The starting design is a 115-residue nanobody (VHH) modelled against the DUF2794 domain-containing protein from Brevundimonas, where it sits across a helix and a neighbouring strand. All structures and binding effects here are computed, and only experiments could confirm them.

Target sequence: MSLDTSPDRPLAGPVFFDRRELDLVLRVYGRMVAQGEWRDYSVAGHKDFAEFAVFRRSGDAPLYRIEKRPALQAKQGQWAVIGEGGQILRRGRDLAQALRVFDARKFNVVE

Starting binder: QVQLQESGGGLVQAGGSLRLSCAVSGITISEYLMYWYRQAPGKQRELVAIITSDGLPFYADSAKGRFTISRDNTKNTVYLQMDNLKPEDTAVYYCNAQRFLARYWGQGTQVTVSS

Computed backbone of the complex, before any changes:
Amino acid sequence: MSLDTSPDRPLAGPVFFDRRELDLVLRVYGRMVAQGEWRDYSVAGHKDFAEFAVFRRSGDAPLYRIEKRPALQAKQGQWAVIGEGGQILRRGRDLAQALRVFDARKFNVVE
Amino acid sequence: QVQLQESGGGLVQAGGSLRLSCAVSGITISEYLMYWYRQAPGKQRELVAIITSDGLPFYADSAKGRFTISRDNTKNTVYLQMDNLKPEDTAVYYCNAQRFLARYWGQGTQVTVSS
């Protein structure tokens, strides 16, 4: 199990959200949970992207995914909000702007 | 071992106030979403309030304007200030901590509001 070789390699590890990015996403998440729209979330880092997935409840397929792909920043932007069917709802270079797709939606649940 | 211990419940007259506390051990709440839920007899448990890791609060409609959630990360404690209490607020109040899919629950504290 030891893969401990000298690690003088360039930084090419998994992509993650930094603290400021995660805080922005969690602010949206908290609002959506309070509105009854979302119940759980997961975070994962991958070689080329990071994702924050939100769920109606744990065990379901994600309702939305927020992706960070740094390689796309100079192009259409590193941030994407992806819907349940895999469709890109928003892409951009600024996370807060991409997250505003959730501000424009009405996610009220009538009880 | 993660432990959430609610306190501050009790009997109070309508219009009164109570402050609930949730003392947490085994985790550092600064990285967690913290919740208050309540469950009245014969009813399903319902969300009351959420506070994000960076301190932003959100409230259910039943709590808005009367309840205030707050956190003190130095004491590893979350609070629920409940003002202008009504008999409808009678319930067991539960604290909950979430990070990712992991959740931890307290055992609850009884709040009883008499008319």

Numbering runs sequentially along each chain, without an antibody scheme. On the target helix, binder L33 in CDR1 rests against L26 and Y29, framework L47 covers V33 and A34, and I50 in CDR2 meets G30, V33 and A34. Also in CDR2, binder T52, D54, L56 and F58 gather around target R27, with D54 forming a salt bridge. CDR3 takes the strand, where binder Q98, F100 and R103 hydrogen-bond to target D40, Y41 and R39, respectively.

Each candidate edits the binder and is compared with the reference, the best design so far.

True or false: I50F/T52L would boost the binder's predicted affinity?

Result: False; predicted affinity goes down. Both CDR2 side chains grow where the binder already meets the target helix, I50 at G30, V33 and A34, and T52 at R27. Crowding is plausible, but the candidate cannot be placed reliably and neither edit can be singled out.

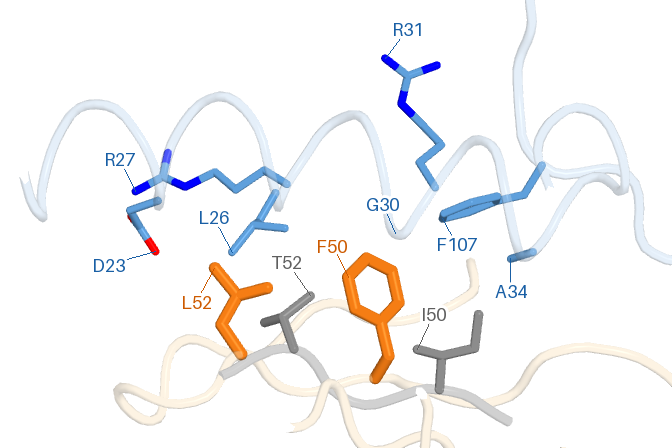
I50F/T52L, with old side chains in gray, new ones in orange and target residues, including R27, G30 and A34, in blue. These views use one predicted model apiece and draw its polar contacts as dashes; the text counts only contacts that most of the models share.

How does I50N alter the way the binder recognises the target?

Result: Predicted recognition worsens. Asparagine is close to isoleucine in size but polar, so it probably suits the nonpolar patch at target G30, V33 and A34 less well. Its own contacts are uncertain.

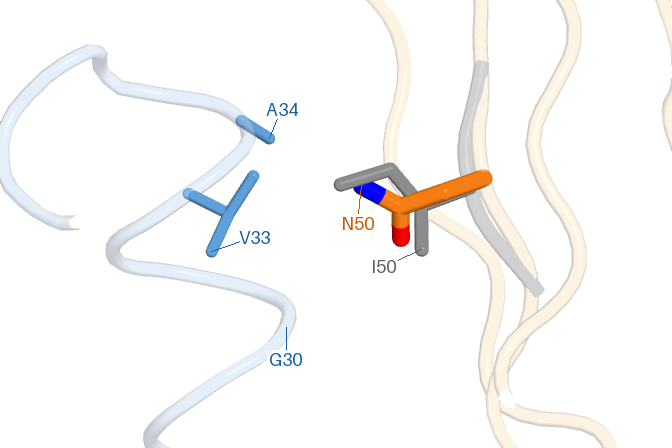
I50N laid onto the reference pose, beside target G30, V33 and A34.

So if I introduce F58M, does modelled binding go down?

Result: Yes, it drops. The ring of binder F58 lies against target R27, G30 and R31. Glycine leaves a flat spot on a helix, which a ring may cover better than flexible methionine, though there is no dependable pose to check this against.

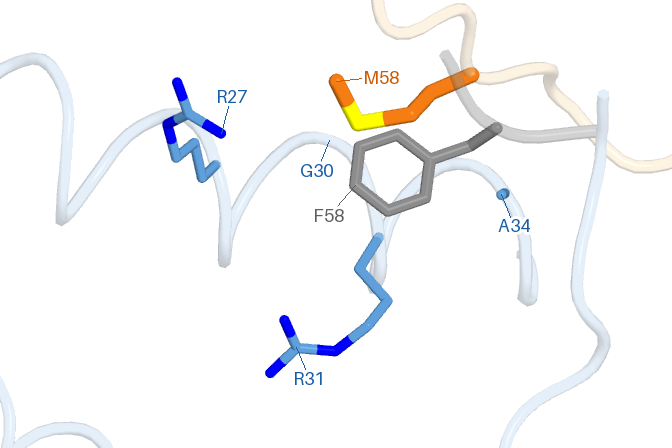
F58M beside target R27, G30, R31 and A34.

If you tried L33T/Y35L, what outcome for binding would you anticipate?

Result: A predicted decline, so the starting design remains the reference. In CDR1, L33 sits against target L26 and Y29, while Y35 only grazes Y29 and V33. Shorter side chains may leave this hydrophobic surface less covered, but the new arrangement is unresolved and either edit could be responsible.

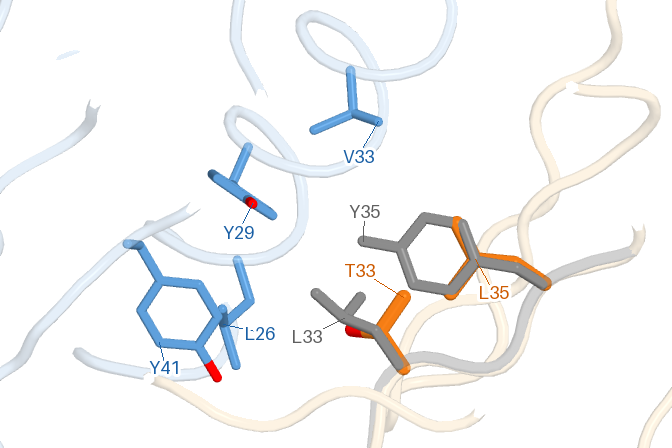
L33T/Y35L laid onto the reference pose, with target L26, Y29, V33 and Y41.

True or false: Q98H would raise the computed affinity?

Result: True, it rises sharply, and this candidate becomes the reference. In CDR3, glutamine hydrogen-bonds to target D40 and leans on Y41. Histidine keeps only the Y41 contact, and binder I50 also loses touch with target V33. An imidazole ring may fit well against tyrosine, but the contacts do not explain so large a gain.

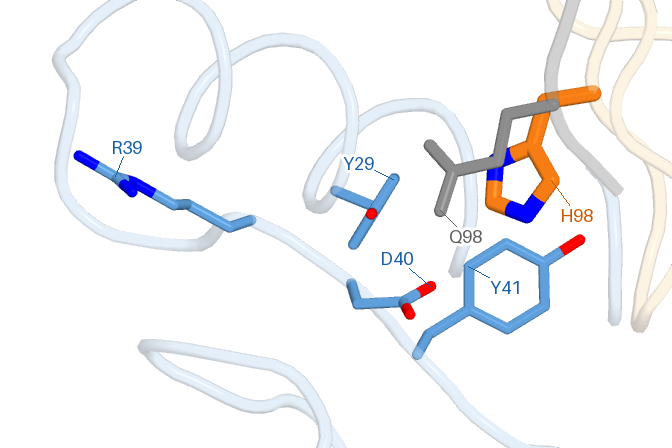
Q98H among target Y29, R39, D40 and Y41.

How does S30A/L33H change recognition of the target?

Result: Modelled recognition becomes much worse, and no trustworthy pose emerges. Binder S30 only brushes target R19, whereas L33 lies on L26 and Y29. A polar histidine on that hydrophobic surface is the likelier cause, although the edits are not tested separately.

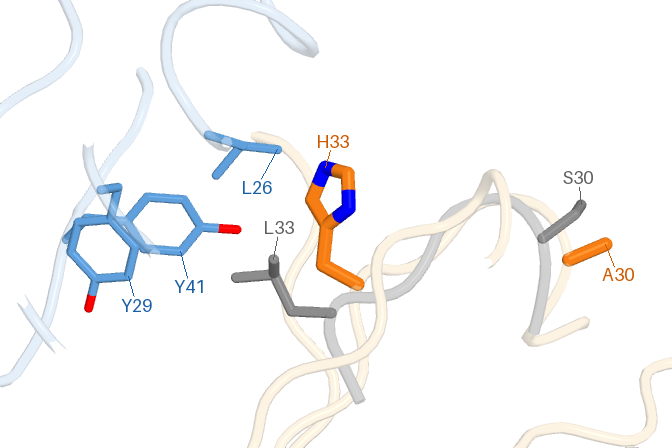
S30A/L33H with target L26, Y29 and Y41.

If I introduce E31R/D54Y, does predicted binding fall?

Result: Yes, steeply. Binder E31 is at the fringe, near target R19, and D54 pairs with R27. The edits put a positive charge near the first arginine and remove the negative partner of the second. Either could hurt, and the new contacts cannot be established.

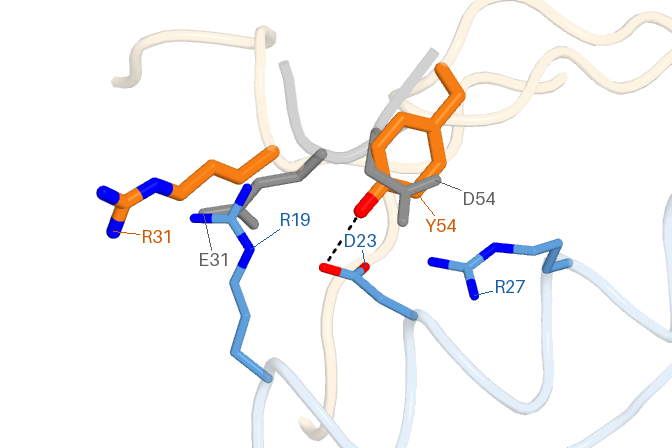
E31R/D54Y near target R19, D23 and R27.

What would you expect I50T/F100L to do to binding?

Result: A large computed decline, with no reliable placement. In the reference, binder I50 touches target G30, while F100 lies against L22, Y41 and V43 and makes a backbone hydrogen bond to Y41. The helix and strand contacts are altered together, so the loss cannot be assigned to either.

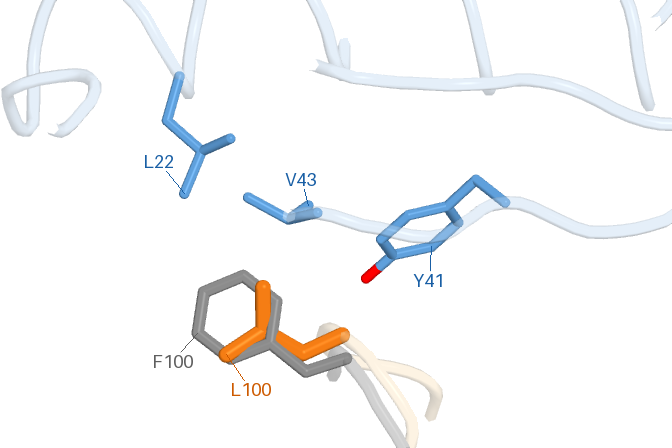
The F100L edit beside target L22, Y41 and V43.

True or false: L101R would improve the predicted affinity?

Result: True, it goes up, and L101R joins Q98H in the reference. Neither leucine nor arginine holds a consistent target contact at this CDR3 position, so direct contacts do not account for the gain. A charged side chain may simply suit an exposed site better.

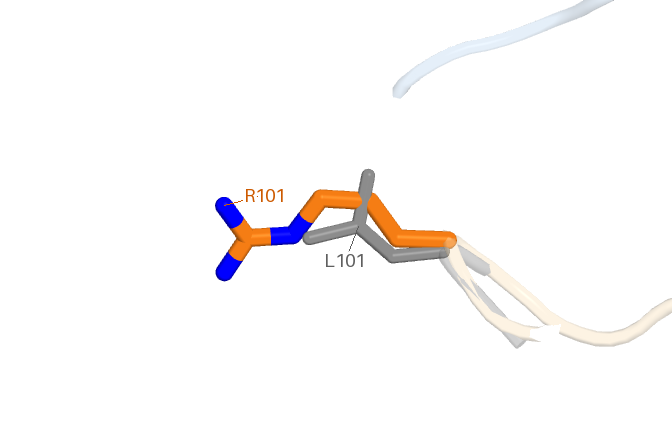
L101R, with no target residue close enough to be drawn.

How does D54S affect recognition?

Result: Predicted recognition worsens greatly. Binder D54 forms a salt bridge with target R27 while lying close to the like-charged D23. Serine hardly reaches either. The bridge appears to be worth more than relief from that repulsion.

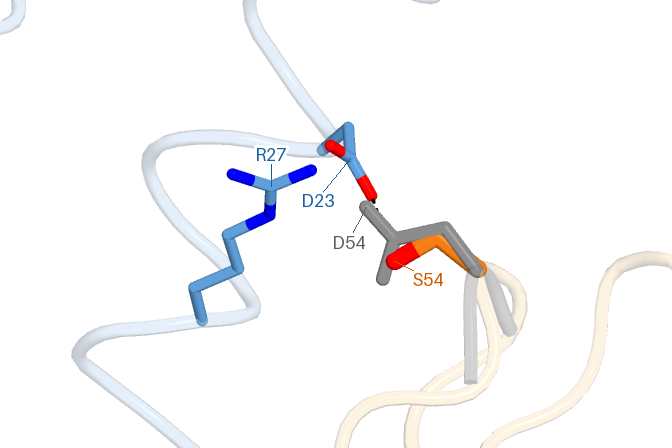
D54S beside target D23 and R27.

So if I introduce D54R instead, does modelled binding go down?

Result: Yes, by a wide margin. The new arginine contacts target R19 and D23, but the bridge to R27 is gone and the binder moves. Binder Y35 gains a hydrogen bond to the target G30 backbone, and T52 gains one to D23. Meanwhile, binder L47 leaves target V33, and F58 leaves R27 and G30. The new bonds seem a poor exchange for the original bridge and packing.

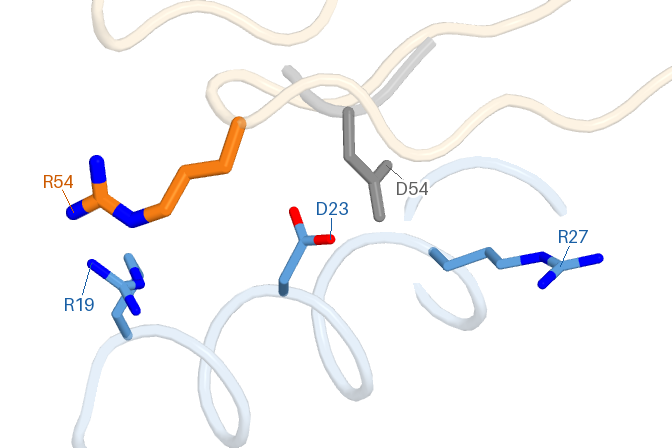
D54R with target R19, D23 and R27.

If you tried T52I/F58Y, what outcome would you anticipate?

Result: A large decline in predicted binding. Isoleucine presses on target L26 and R27, which threonine only skims. Tyrosine keeps the phenylalanine's contacts and adds a hydrogen bond to the R27 backbone. However, the pose changes and binder L47 loses target A34. The added bulk may unseat the binder, though neither edit is isolated.

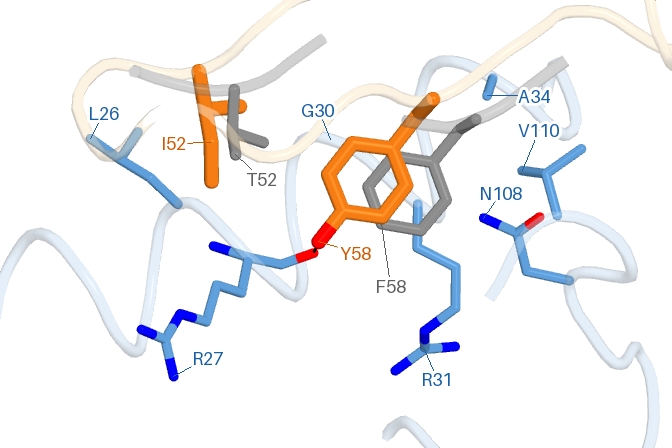
T52I/F58Y with target residues including L26, R27, G30, R31 and A34.

True or false: F100S/A102V would boost the modelled affinity?

Result: True, it goes up, and both edits enter the reference. Serine gives up the ring's packing against target L22 and V43, keeps the contact and backbone hydrogen bond with Y41, and adds a hydrogen bond to the V43 backbone. Binder position 102 has no lasting contact before or after.

As the binder resettles, its H98 reaches target Y29, and its R101 gains a salt bridge with D40 and a backbone-to-backbone hydrogen bond with Y41. A smaller residue at 100 may let CDR3 lie closer along the strand, but the credit belongs to the pair.

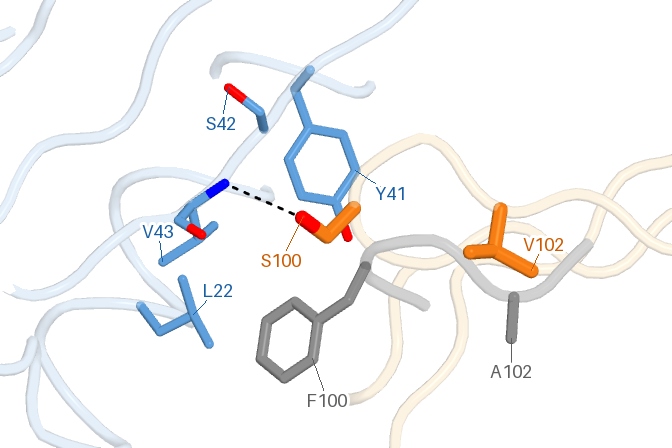
F100S/A102V beside target L22, Y41, S42 and V43.

How does D54S/L56E alter the way the binder recognises the target?

Result: Predicted recognition is essentially unchanged, and the reference stays. Binder S54 touches target D23 but has no bridge to R27. E56 keeps leucine's contact with R27 and supplies a salt bridge of its own. Since D54S alone is very costly in an earlier reference, this suggests that the acidic partner can move within CDR2.

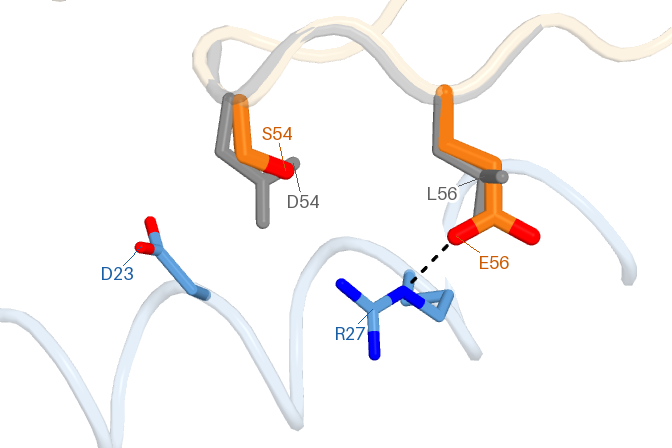
D54S/L56E beside target D23 and R27.

If I introduce L56F, does computed binding go down?

Result: No, it holds about steady, and the edit is not carried forward. Leucine and phenylalanine both rest on target R27, and the ring finds no new partner. This position appears fairly tolerant.

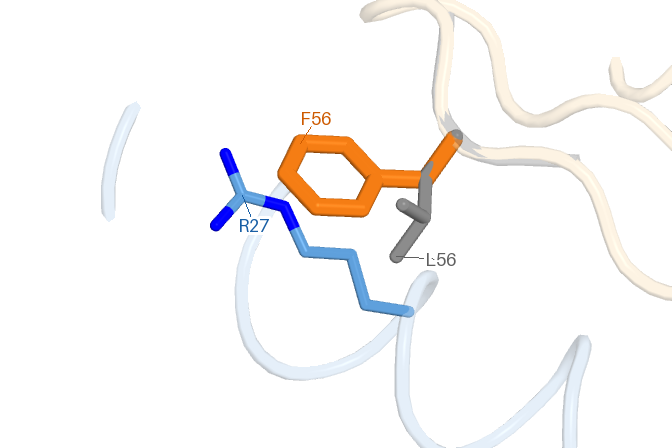
L56F next to target R27.

What outcome for binding would you anticipate from L56E/R101F?

Result: A steep predicted decline. Phenylalanine retains the arginine's packing against target S42 and F55, but loses the D40 salt bridge and the backbone bond with Y41. Binder E56 still touches target R27, this time without a bridge. Given the tolerance at 56, R101F is the likelier cause, though placing E56 near the binder's acidic D54 may also contribute.

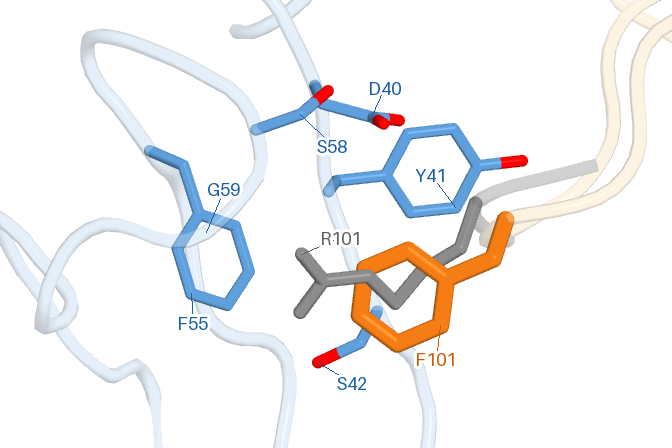
The R101F edit with target residues including D40, Y41, S42 and F55.

True or false: I50Y would increase the predicted affinity?

Result: False; it falls sharply. Tyrosine keeps target G30 and A34, trades V33 for R31, and hydrogen-bonds to the R31 backbone. The binder shifts, bringing its Y35 onto the helix, but its L33 loses target L26, L47 loses V33, and F58 loses G30. The ring is probably too large for this close-fitting site.

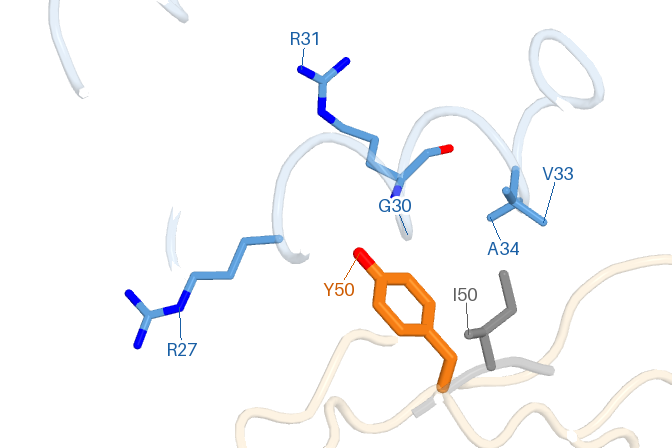
I50Y among target R27, G30, R31, V33 and A34.

The best design overall carries Q98H/F100S/L101R/A102V, all in CDR3. It is predicted to bind far better than the starting design, and its interface is modelled with confidence.

Final binder: QVQLQESGGGLVQAGGSLRLSCAVSGITISEYLMYWYRQAPGKQRELVAIITSDGLPFYADSAKGRFTISRDNTKNTVYLQMDNLKPEDTAVYYCNAHRSRVRYWGQGTQVTVSS

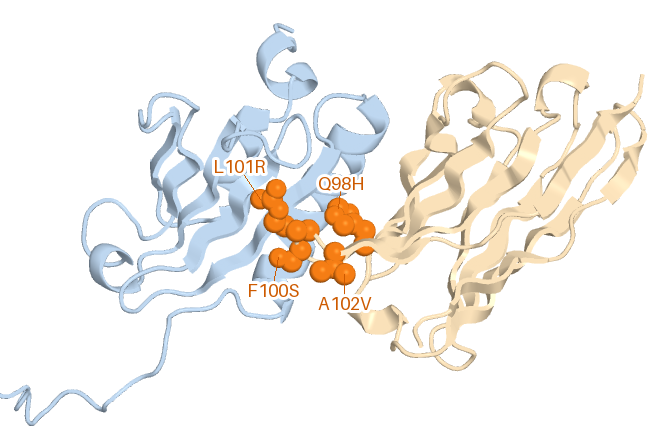
The final complex, with the target in pale blue, the binder in pale orange and the side chains that differ from the start as orange spheres.

On the target helix, the predictions favor a close hydrophobic fit: binder L33 against L26 and Y29, L47 and I50 over V33 and A34, and the F58 ring across R27, G30 and R31. Position 50 seems to need a medium-sized nonpolar side chain, since every candidate with a polar or aromatic replacement fares worse. They also favor an acidic partner for target R27, supplied by binder D54 or, about equally well, by E56 alongside S54.

Along the target strand, the favored CDR3 has histidine at 98, which in the final model lies against Y29 and Y41 and hydrogen-bonds to D40. A small polar serine at 100, introduced together with V102, bonds to target Y41 and V43. Arginine at 101 pairs with target D40 and bonds backbone to backbone with Y41, while binder R103 holds the R39 backbone.

The predictions argue against leaving target R27 or D40 without a charged partner, making the hydrophobic contacts polar, or adding bulk around binder positions 50 and 52. A new hydrogen bond to the helix brings no predicted benefit in the candidates that also lose their existing packing there.